Researcher: The binder, an antibody Fv, covers a mostly helical surface of an antitoxin SocA-like Panacea domain-containing protein from Lactobacillaceae, including an adjoining loop and the end of the chain.

Target: MVKYSYNDVADWFLVEGKGKISPKKLQKLVYYAYAWVLTLLNDSSEELNIRLFDDAKFEAWVHGPVLRDLHAEYASYGFENIEEPKEQPEFVEDIQDILEQVWEVYGNYSADQLESMTHQEKPWRNARKDLSPLDSSSTLIDDRDIFNCYIQRVG

Starting design: VH: QVQLQQSGAELVRPGTSVKVSCKASGYSISLLILQWIKQRPGQGLEWIGVIDLKYDIIDYNANFKGKATLTADKSSSIVYMQLSSLTSDDSAVYFCARILEVMGRLSVYWGQGTTLTVSS VL: DVVMTQTPLSLPVSLGDQASISCSSSQSLVNSNGDTMLHWYLQKPGQSPKLLIYKVSNRASGVPDRFSGSGSGTYFTLKISRVEAEDLGVYFCSQNLNLRTTFGGGTKLEIK

Numbering is sequential along each chain. What touches what?

Modeller: All structures and outcomes here are computed, not measured. Heavy-chain CDR-H1 lies against target Leu40 and Asp43. CDR-H3 covers target Trp36 and the helix around Val102, and reaches the terminal Gly155.

Researcher: The first design is heavy-chain S28A+Y55D. Ser28 hydrogen-bonds to target Asp43 and, backbone to backbone, to Leu40; Tyr55 has no steady contact. Can the pair be regarded as beneficial?

Modeller: Yes, it is predicted to be beneficial and becomes the baseline. Ala28 keeps the Leu40 bond and packs against target Asn42 and Asp43, while Asp55 makes no lasting contact. The heavy-chain Ile29 and Ser30 backbones now bond to Asp43, perhaps because the serine has made way, though neither mutation is tested alone.

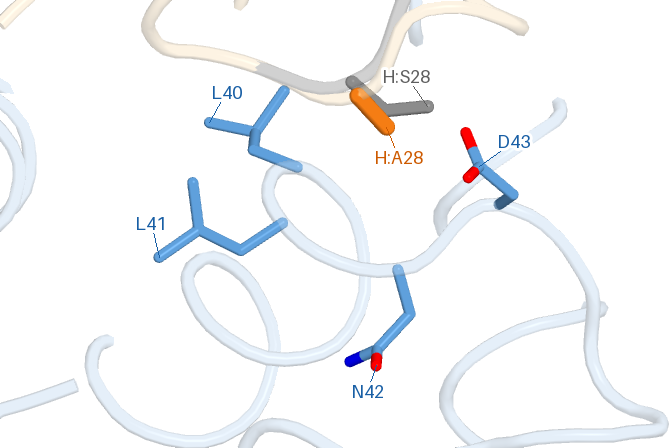
Heavy-chain S28A beside target Leu40 to Asp43, with the old side chain gray, the new one orange and the target blue. In every panel, a dashed line is a polar contact in that particular model; the text counts only contacts that most of the models share.

Researcher: Is light-chain L29V+T101S deleterious? Neither residue has a steady target contact.

Modeller: No, it is predicted to be neutral, so the baseline stays. Both replacements remain off the interface, which probably explains it.

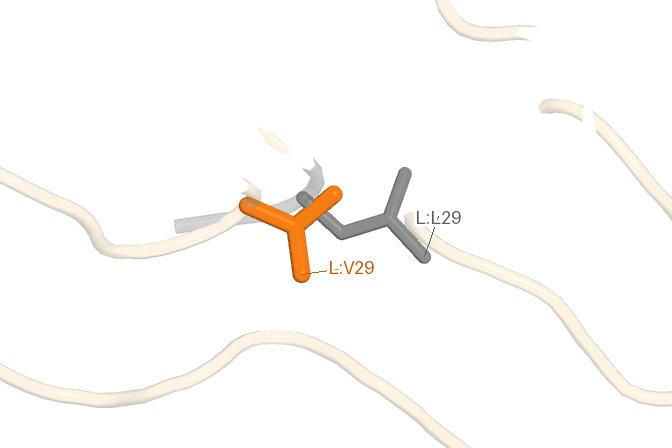
Light-chain L29V, with no target residue close enough to draw.

Researcher: Heavy-chain Ser30 packs on target Asp43 and bonds to it through backbone and side chain, while heavy-chain Tyr109 has no lasting contact. Does S30G+Y109W leave binding intact?

Modeller: Yes, predicted binding is essentially untouched. Gly30 keeps the backbone bond and Trp109 stays clear, suggesting that the serine hydroxyl is dispensable here.

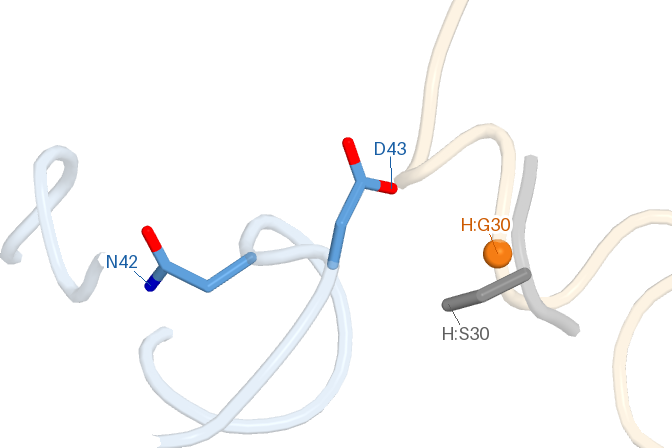
Heavy-chain S30G beside target Asn42 and Asp43.

Researcher: Heavy-chain Leu100 grazes target Val154 and Gly155, and heavy-chain Met103 packs against target Trp36, Gln101, Val102 and Val105. How would you classify L100Y+M103R?

Modeller: Predicted binding is greatly decreased, and no reliable bound arrangement emerges. Placing arginine's charge in a largely hydrophobic patch is a plausible cause, but the bulky tyrosine may contribute.

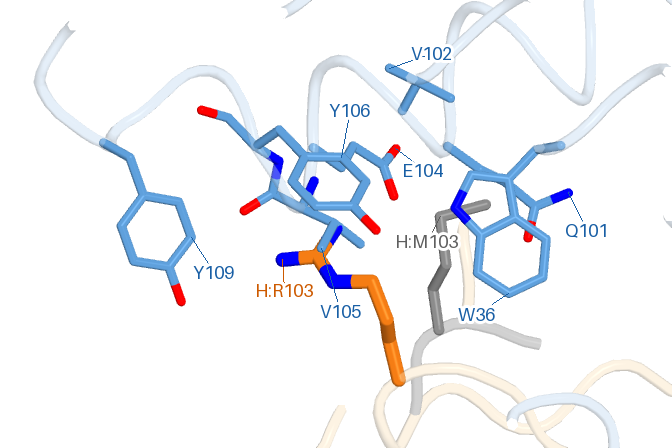
Heavy-chain M103R laid onto the earlier pose, near target Trp36, Gln101, Val102 and Val105.

Researcher: Heavy-chain Leu31 rests on target Leu40 and Val154. Can L31I be regarded as beneficial?

Modeller: No, it is inconsequential in the prediction. Ile31 keeps only Val154, and heavy-chain Lys54 loses its bond to that residue's backbone. The lost contacts apparently matter little.

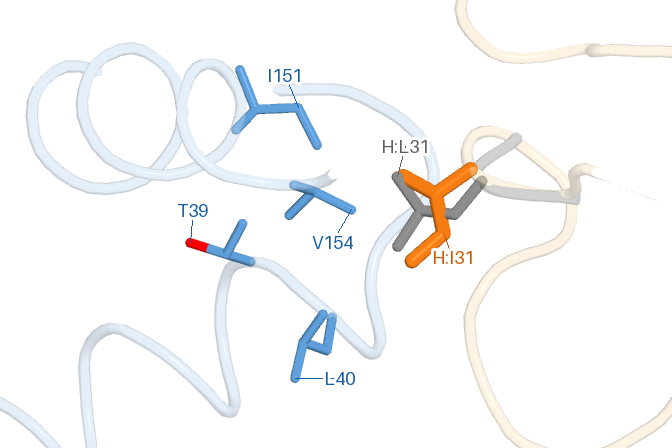
Heavy-chain L31I near target Leu40, Ile151 and Val154.

Researcher: Heavy-chain L31K+E101Y changes that leucine again, along with a glutamate that packs on target Gly155 and bonds to it backbone to backbone. Is this deleterious?

Modeller: No, the computed effect is neutral. Lys31 packs on target Ile151 and Val154 and bonds to the Thr39 and Asn42 backbones, so its hydrocarbon stem may stand in for leucine. Tyr101 keeps the Gly155 contacts, while heavy-chain Lys54 lets go of Val154.

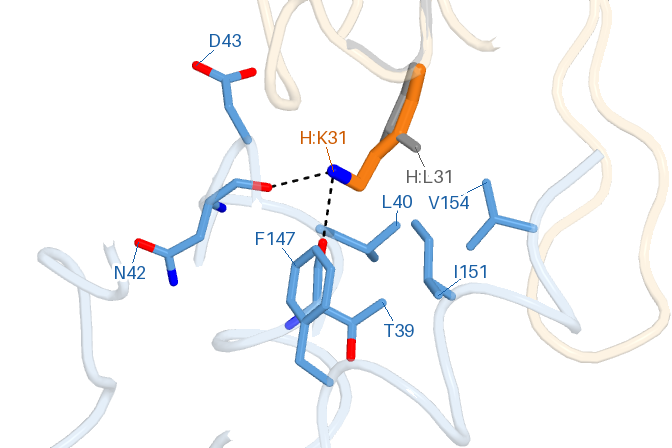
Heavy-chain L31K among target Thr39, Asn42, Ile151 and Val154.

Researcher: Heavy-chain Asp52, in CDR-H2, has no steady target contact. Does D52S leave binding intact?

Modeller: Yes, it improves predicted binding and joins S28A+Y55D in the baseline. Ser52 makes no steady contact either, so the contacts do not explain the gain.

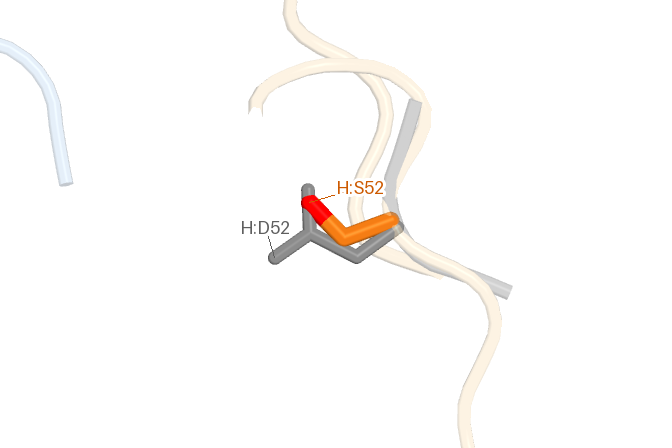
Heavy-chain D52S, with no target residue within drawing range.

Researcher: Heavy-chain Ala28 bonds to target Leu40 and nestles against Leu41, Asn42 and Asp43; heavy-chain Ile33 brushes target Gly155. How does A28N+I33T classify?

Modeller: Expected binding is sharply decreased. Asn28 keeps the Leu40 bond and adds one to the Asn42 backbone, but heavy-chain Ser30 loses its bonds to Asp43, and Thr33 loses touch with the target. The larger residue at 28 may displace the loop, though I33T could also be responsible.

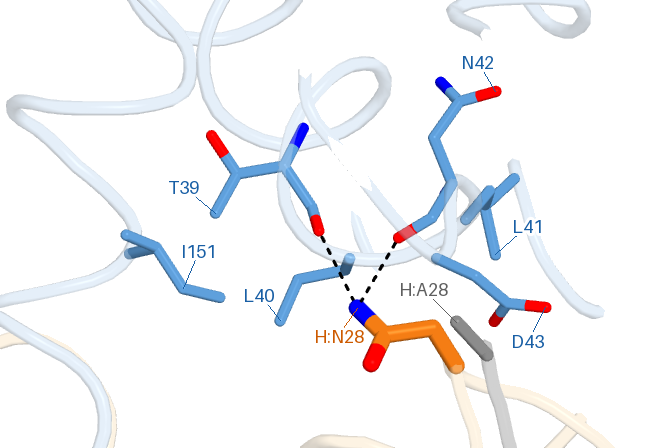
Heavy-chain A28N against target Leu40 to Asp43.

Researcher: Heavy-chain Arg105 forms a salt bridge with target Glu104. Can R105I be regarded as beneficial?

Modeller: No, the modelled change is inconsequential. Ile105 packs on target Glu104 and Val105, and heavy-chain Tyr27 loses a bond to target Asp97. The salt bridge seems to add little.

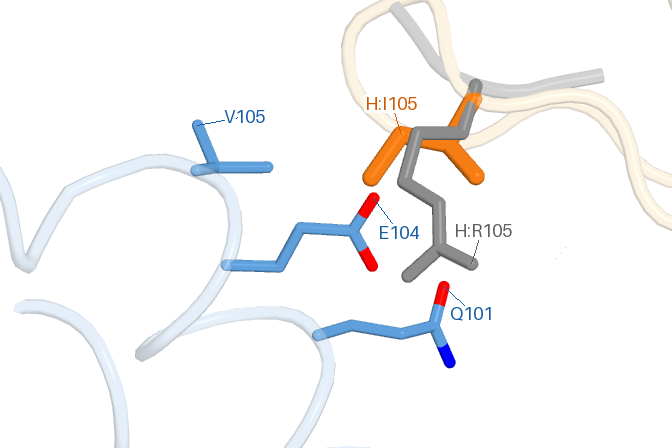
Heavy-chain R105I beside target Gln101, Glu104 and Val105.

Researcher: Is heavy-chain A28P+E101T deleterious? The old residues bond, backbone to backbone, with target Leu40 and Gly155 respectively.

Modeller: Yes, it is predicted to be deleterious. Thr101 keeps its bond, but Pro28 only packs, and heavy-chain Gln1 leaves target Glu93 and Asp94. Proline has no backbone NH to donate, making it the likelier cause, although it is not isolated.

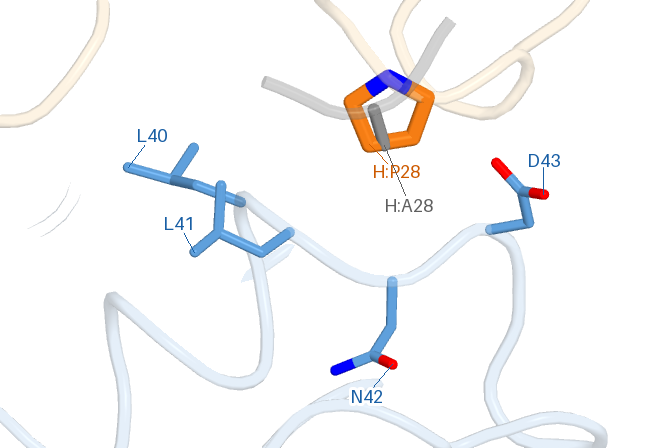
Heavy-chain A28P against target Leu40 to Asp43.

Researcher: Does heavy-chain S30N+R105Q leave binding intact? It replaces the serine bonded to target Asp43 and the arginine paired with target Glu104.

Modeller: Yes, computed binding is about the same. Asn30 still bonds to Asp43, while Gln105 only skims Glu104 and Val105. A modest polar residue appears to suit position 30.

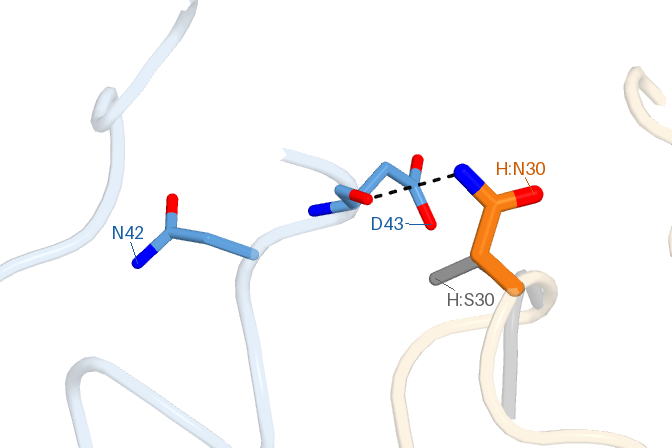
Heavy-chain S30N beside target Asn42 and Asp43.

Researcher: How would you classify heavy-chain S30F, at the same serine bonded to target Asp43?

Modeller: Predicted binding is decreased. Phe30 packs on target Asp43 and Ile151 but forms no hydrogen bond. Glycine and asparagine both kept the backbone bond, so the ring probably pushes the backbone out of position.

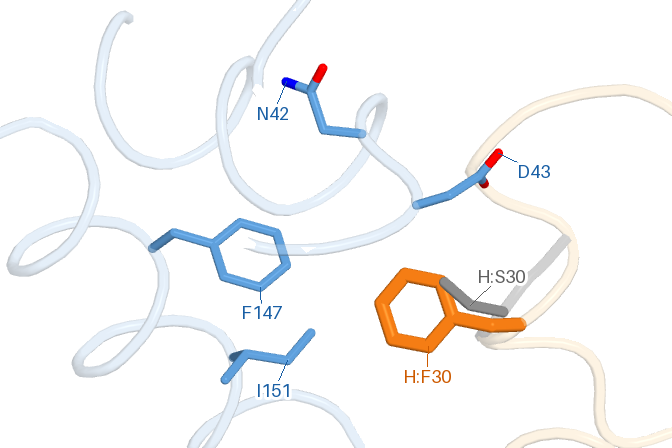
Heavy-chain S30F near target Asp43, Phe147 and Ile151.

Researcher: Heavy-chain E101N+R105S alters the glutamate on target Gly155 and the arginine on target Glu104. Can it be regarded as beneficial?

Modeller: No, it is predicted to be inconsequential. Asn101 retains the Gly155 contacts and Ser105 has no steady partner. Neither charge seems necessary.

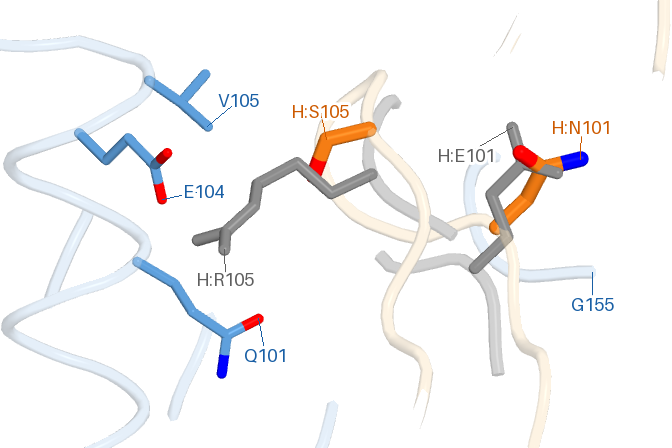
Heavy-chain E101N+R105S with target Gln101, Glu104, Val105 and Gly155.

Researcher: Heavy-chain Leu31 sits on target Leu40 and Val154, while heavy-chain Leu100 only brushes Val154 and Gly155. Is L31I+L100Q deleterious?

Modeller: No, it is predicted to be advantageous, and both mutations enter the baseline. Ile31 packs on Val154, and Gln100 bonds to the Gly155 backbone, which leucine's side chain cannot do. L31I alone was neutral on an earlier baseline, pointing to the glutamine.

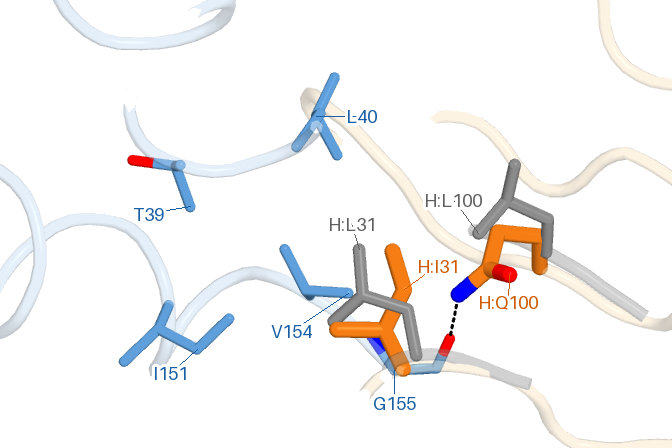
Heavy-chain L31I+L100Q near target Leu40, Val154 and Gly155.

Researcher: Heavy-chain Ile99 grazes target Gly155, next to the bond from Gln100. Does I99L+Q100L leave binding intact?

Modeller: No, it impairs predicted binding. Leu99 has no steady contact, and Leu100 merely skims target Val154 and Gly155. The missing hydrogen bond is a likely reason, though both positions change.

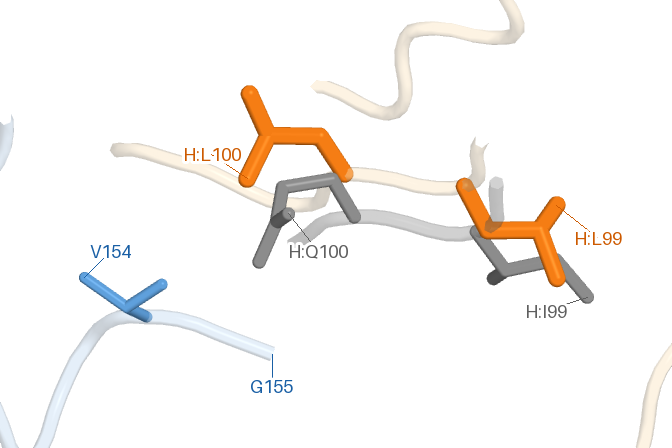
Heavy-chain I99L+Q100L beside target Val154 and Gly155.

Researcher: How does heavy-chain I99L classify alone, given the isoleucine's light touch on target Gly155?

Modeller: Expected binding is unchanged, and Leu99 grazes Gly155 in the same way. That implicates Q100L in the previous loss.

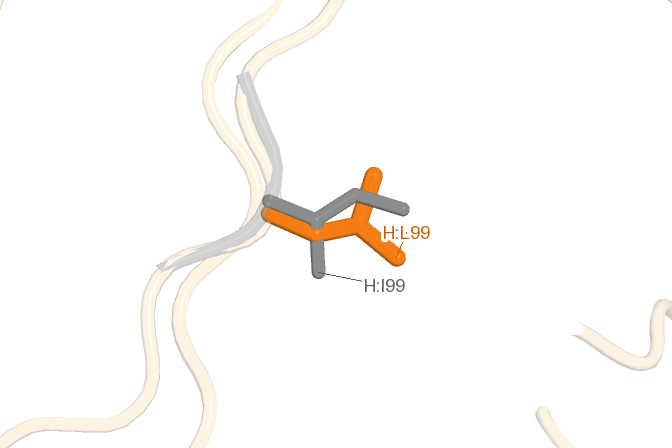
Heavy-chain I99L, with no target residue near enough to show.

Researcher: Heavy-chain Tyr27 packs on target Leu40 and bonds to target Gln101, while heavy-chain Ser30 holds target Asp43. Can Y27H+S30G be regarded as beneficial?

Modeller: No, it is predicted to be strongly detrimental. His27 packs on Leu40 and Leu41 but misses Gln101, and Gly30 loses Asp43. Heavy-chain Ala28 and Gln1 also lose their bonds to target Leu40 and Asp94. S30G was tolerated in another pairing, so the shorter histidine may unseat the loop, perhaps helped by glycine's flexibility.

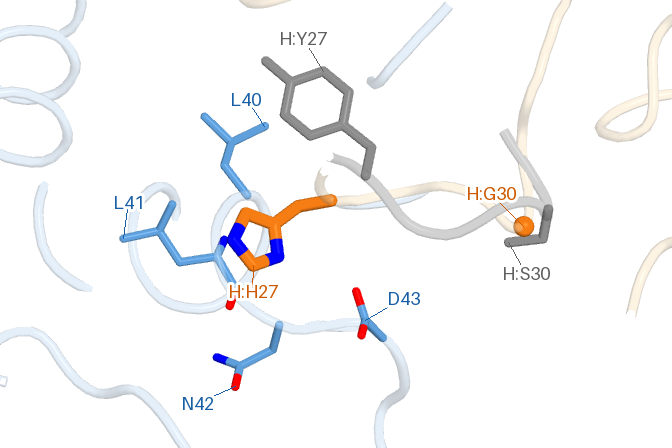
Heavy-chain Y27H+S30G near target Leu40 to Asp43, with the old binder laid onto the new pose.

Researcher: Which design is best overall?

Modeller: The one carrying heavy-chain S28A+L31I+D52S+Y55D+L100Q. It is predicted to bind far better than the start, with a confidently modelled interface.

Final design: VH: QVQLQQSGAELVRPGTSVKVSCKASGYAISILILQWIKQRPGQGLEWIGVISLKDDIIDYNANFKGKATLTADKSSSIVYMQLSSLTSDDSAVYFCARIQEVMGRLSVYWGQGTTLTVSS VL: DVVMTQTPLSLPVSLGDQASISCSSSQSLVNSNGDTMLHWYLQKPGQSPKLLIYKVSNRASGVPDRFSGSGSGTYFTLKISRVEAEDLGVYFCSQNLNLRTTFGGGTKLEIK

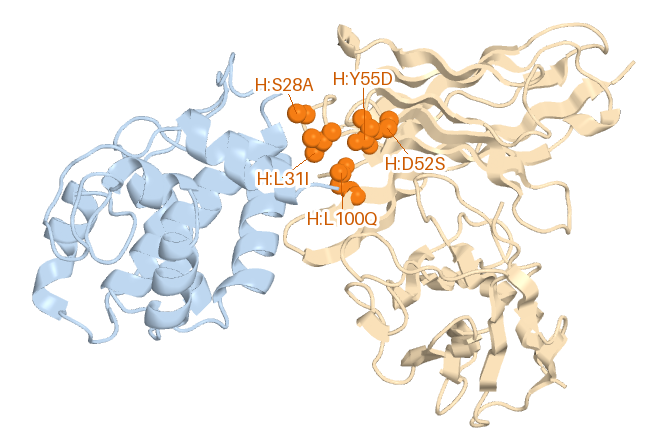
The final complex, with the target pale blue, the binder pale orange and the changed side chains as orange spheres.

Researcher: What does this target want from a binder?

Modeller: The predictions favor a heavy-chain CDR-H1 fitted closely to the target's Leu40 to Asp43 stretch. That means tyrosine at 27 reaching target Gln101, a small residue such as alanine at 28 with its backbone bonded to Leu40, and a compact residue at 30 that lets the backbone meet Asp43.

In CDR-H3, they favor hydrophobic Val102 and Met103 over target Trp36, and glutamine at 100 to bond with target Gly155. Heavy-chain positions 31, 101 and 105 accept varied side chains, and serine is preferred to aspartate at 52 for reasons that remain unclear.

They disfavor phenylalanine at heavy-chain 30 and leucine at 100. With less certainty, since these come in pairs, they also argue against histidine at 27, asparagine or proline at 28, and arginine at 103.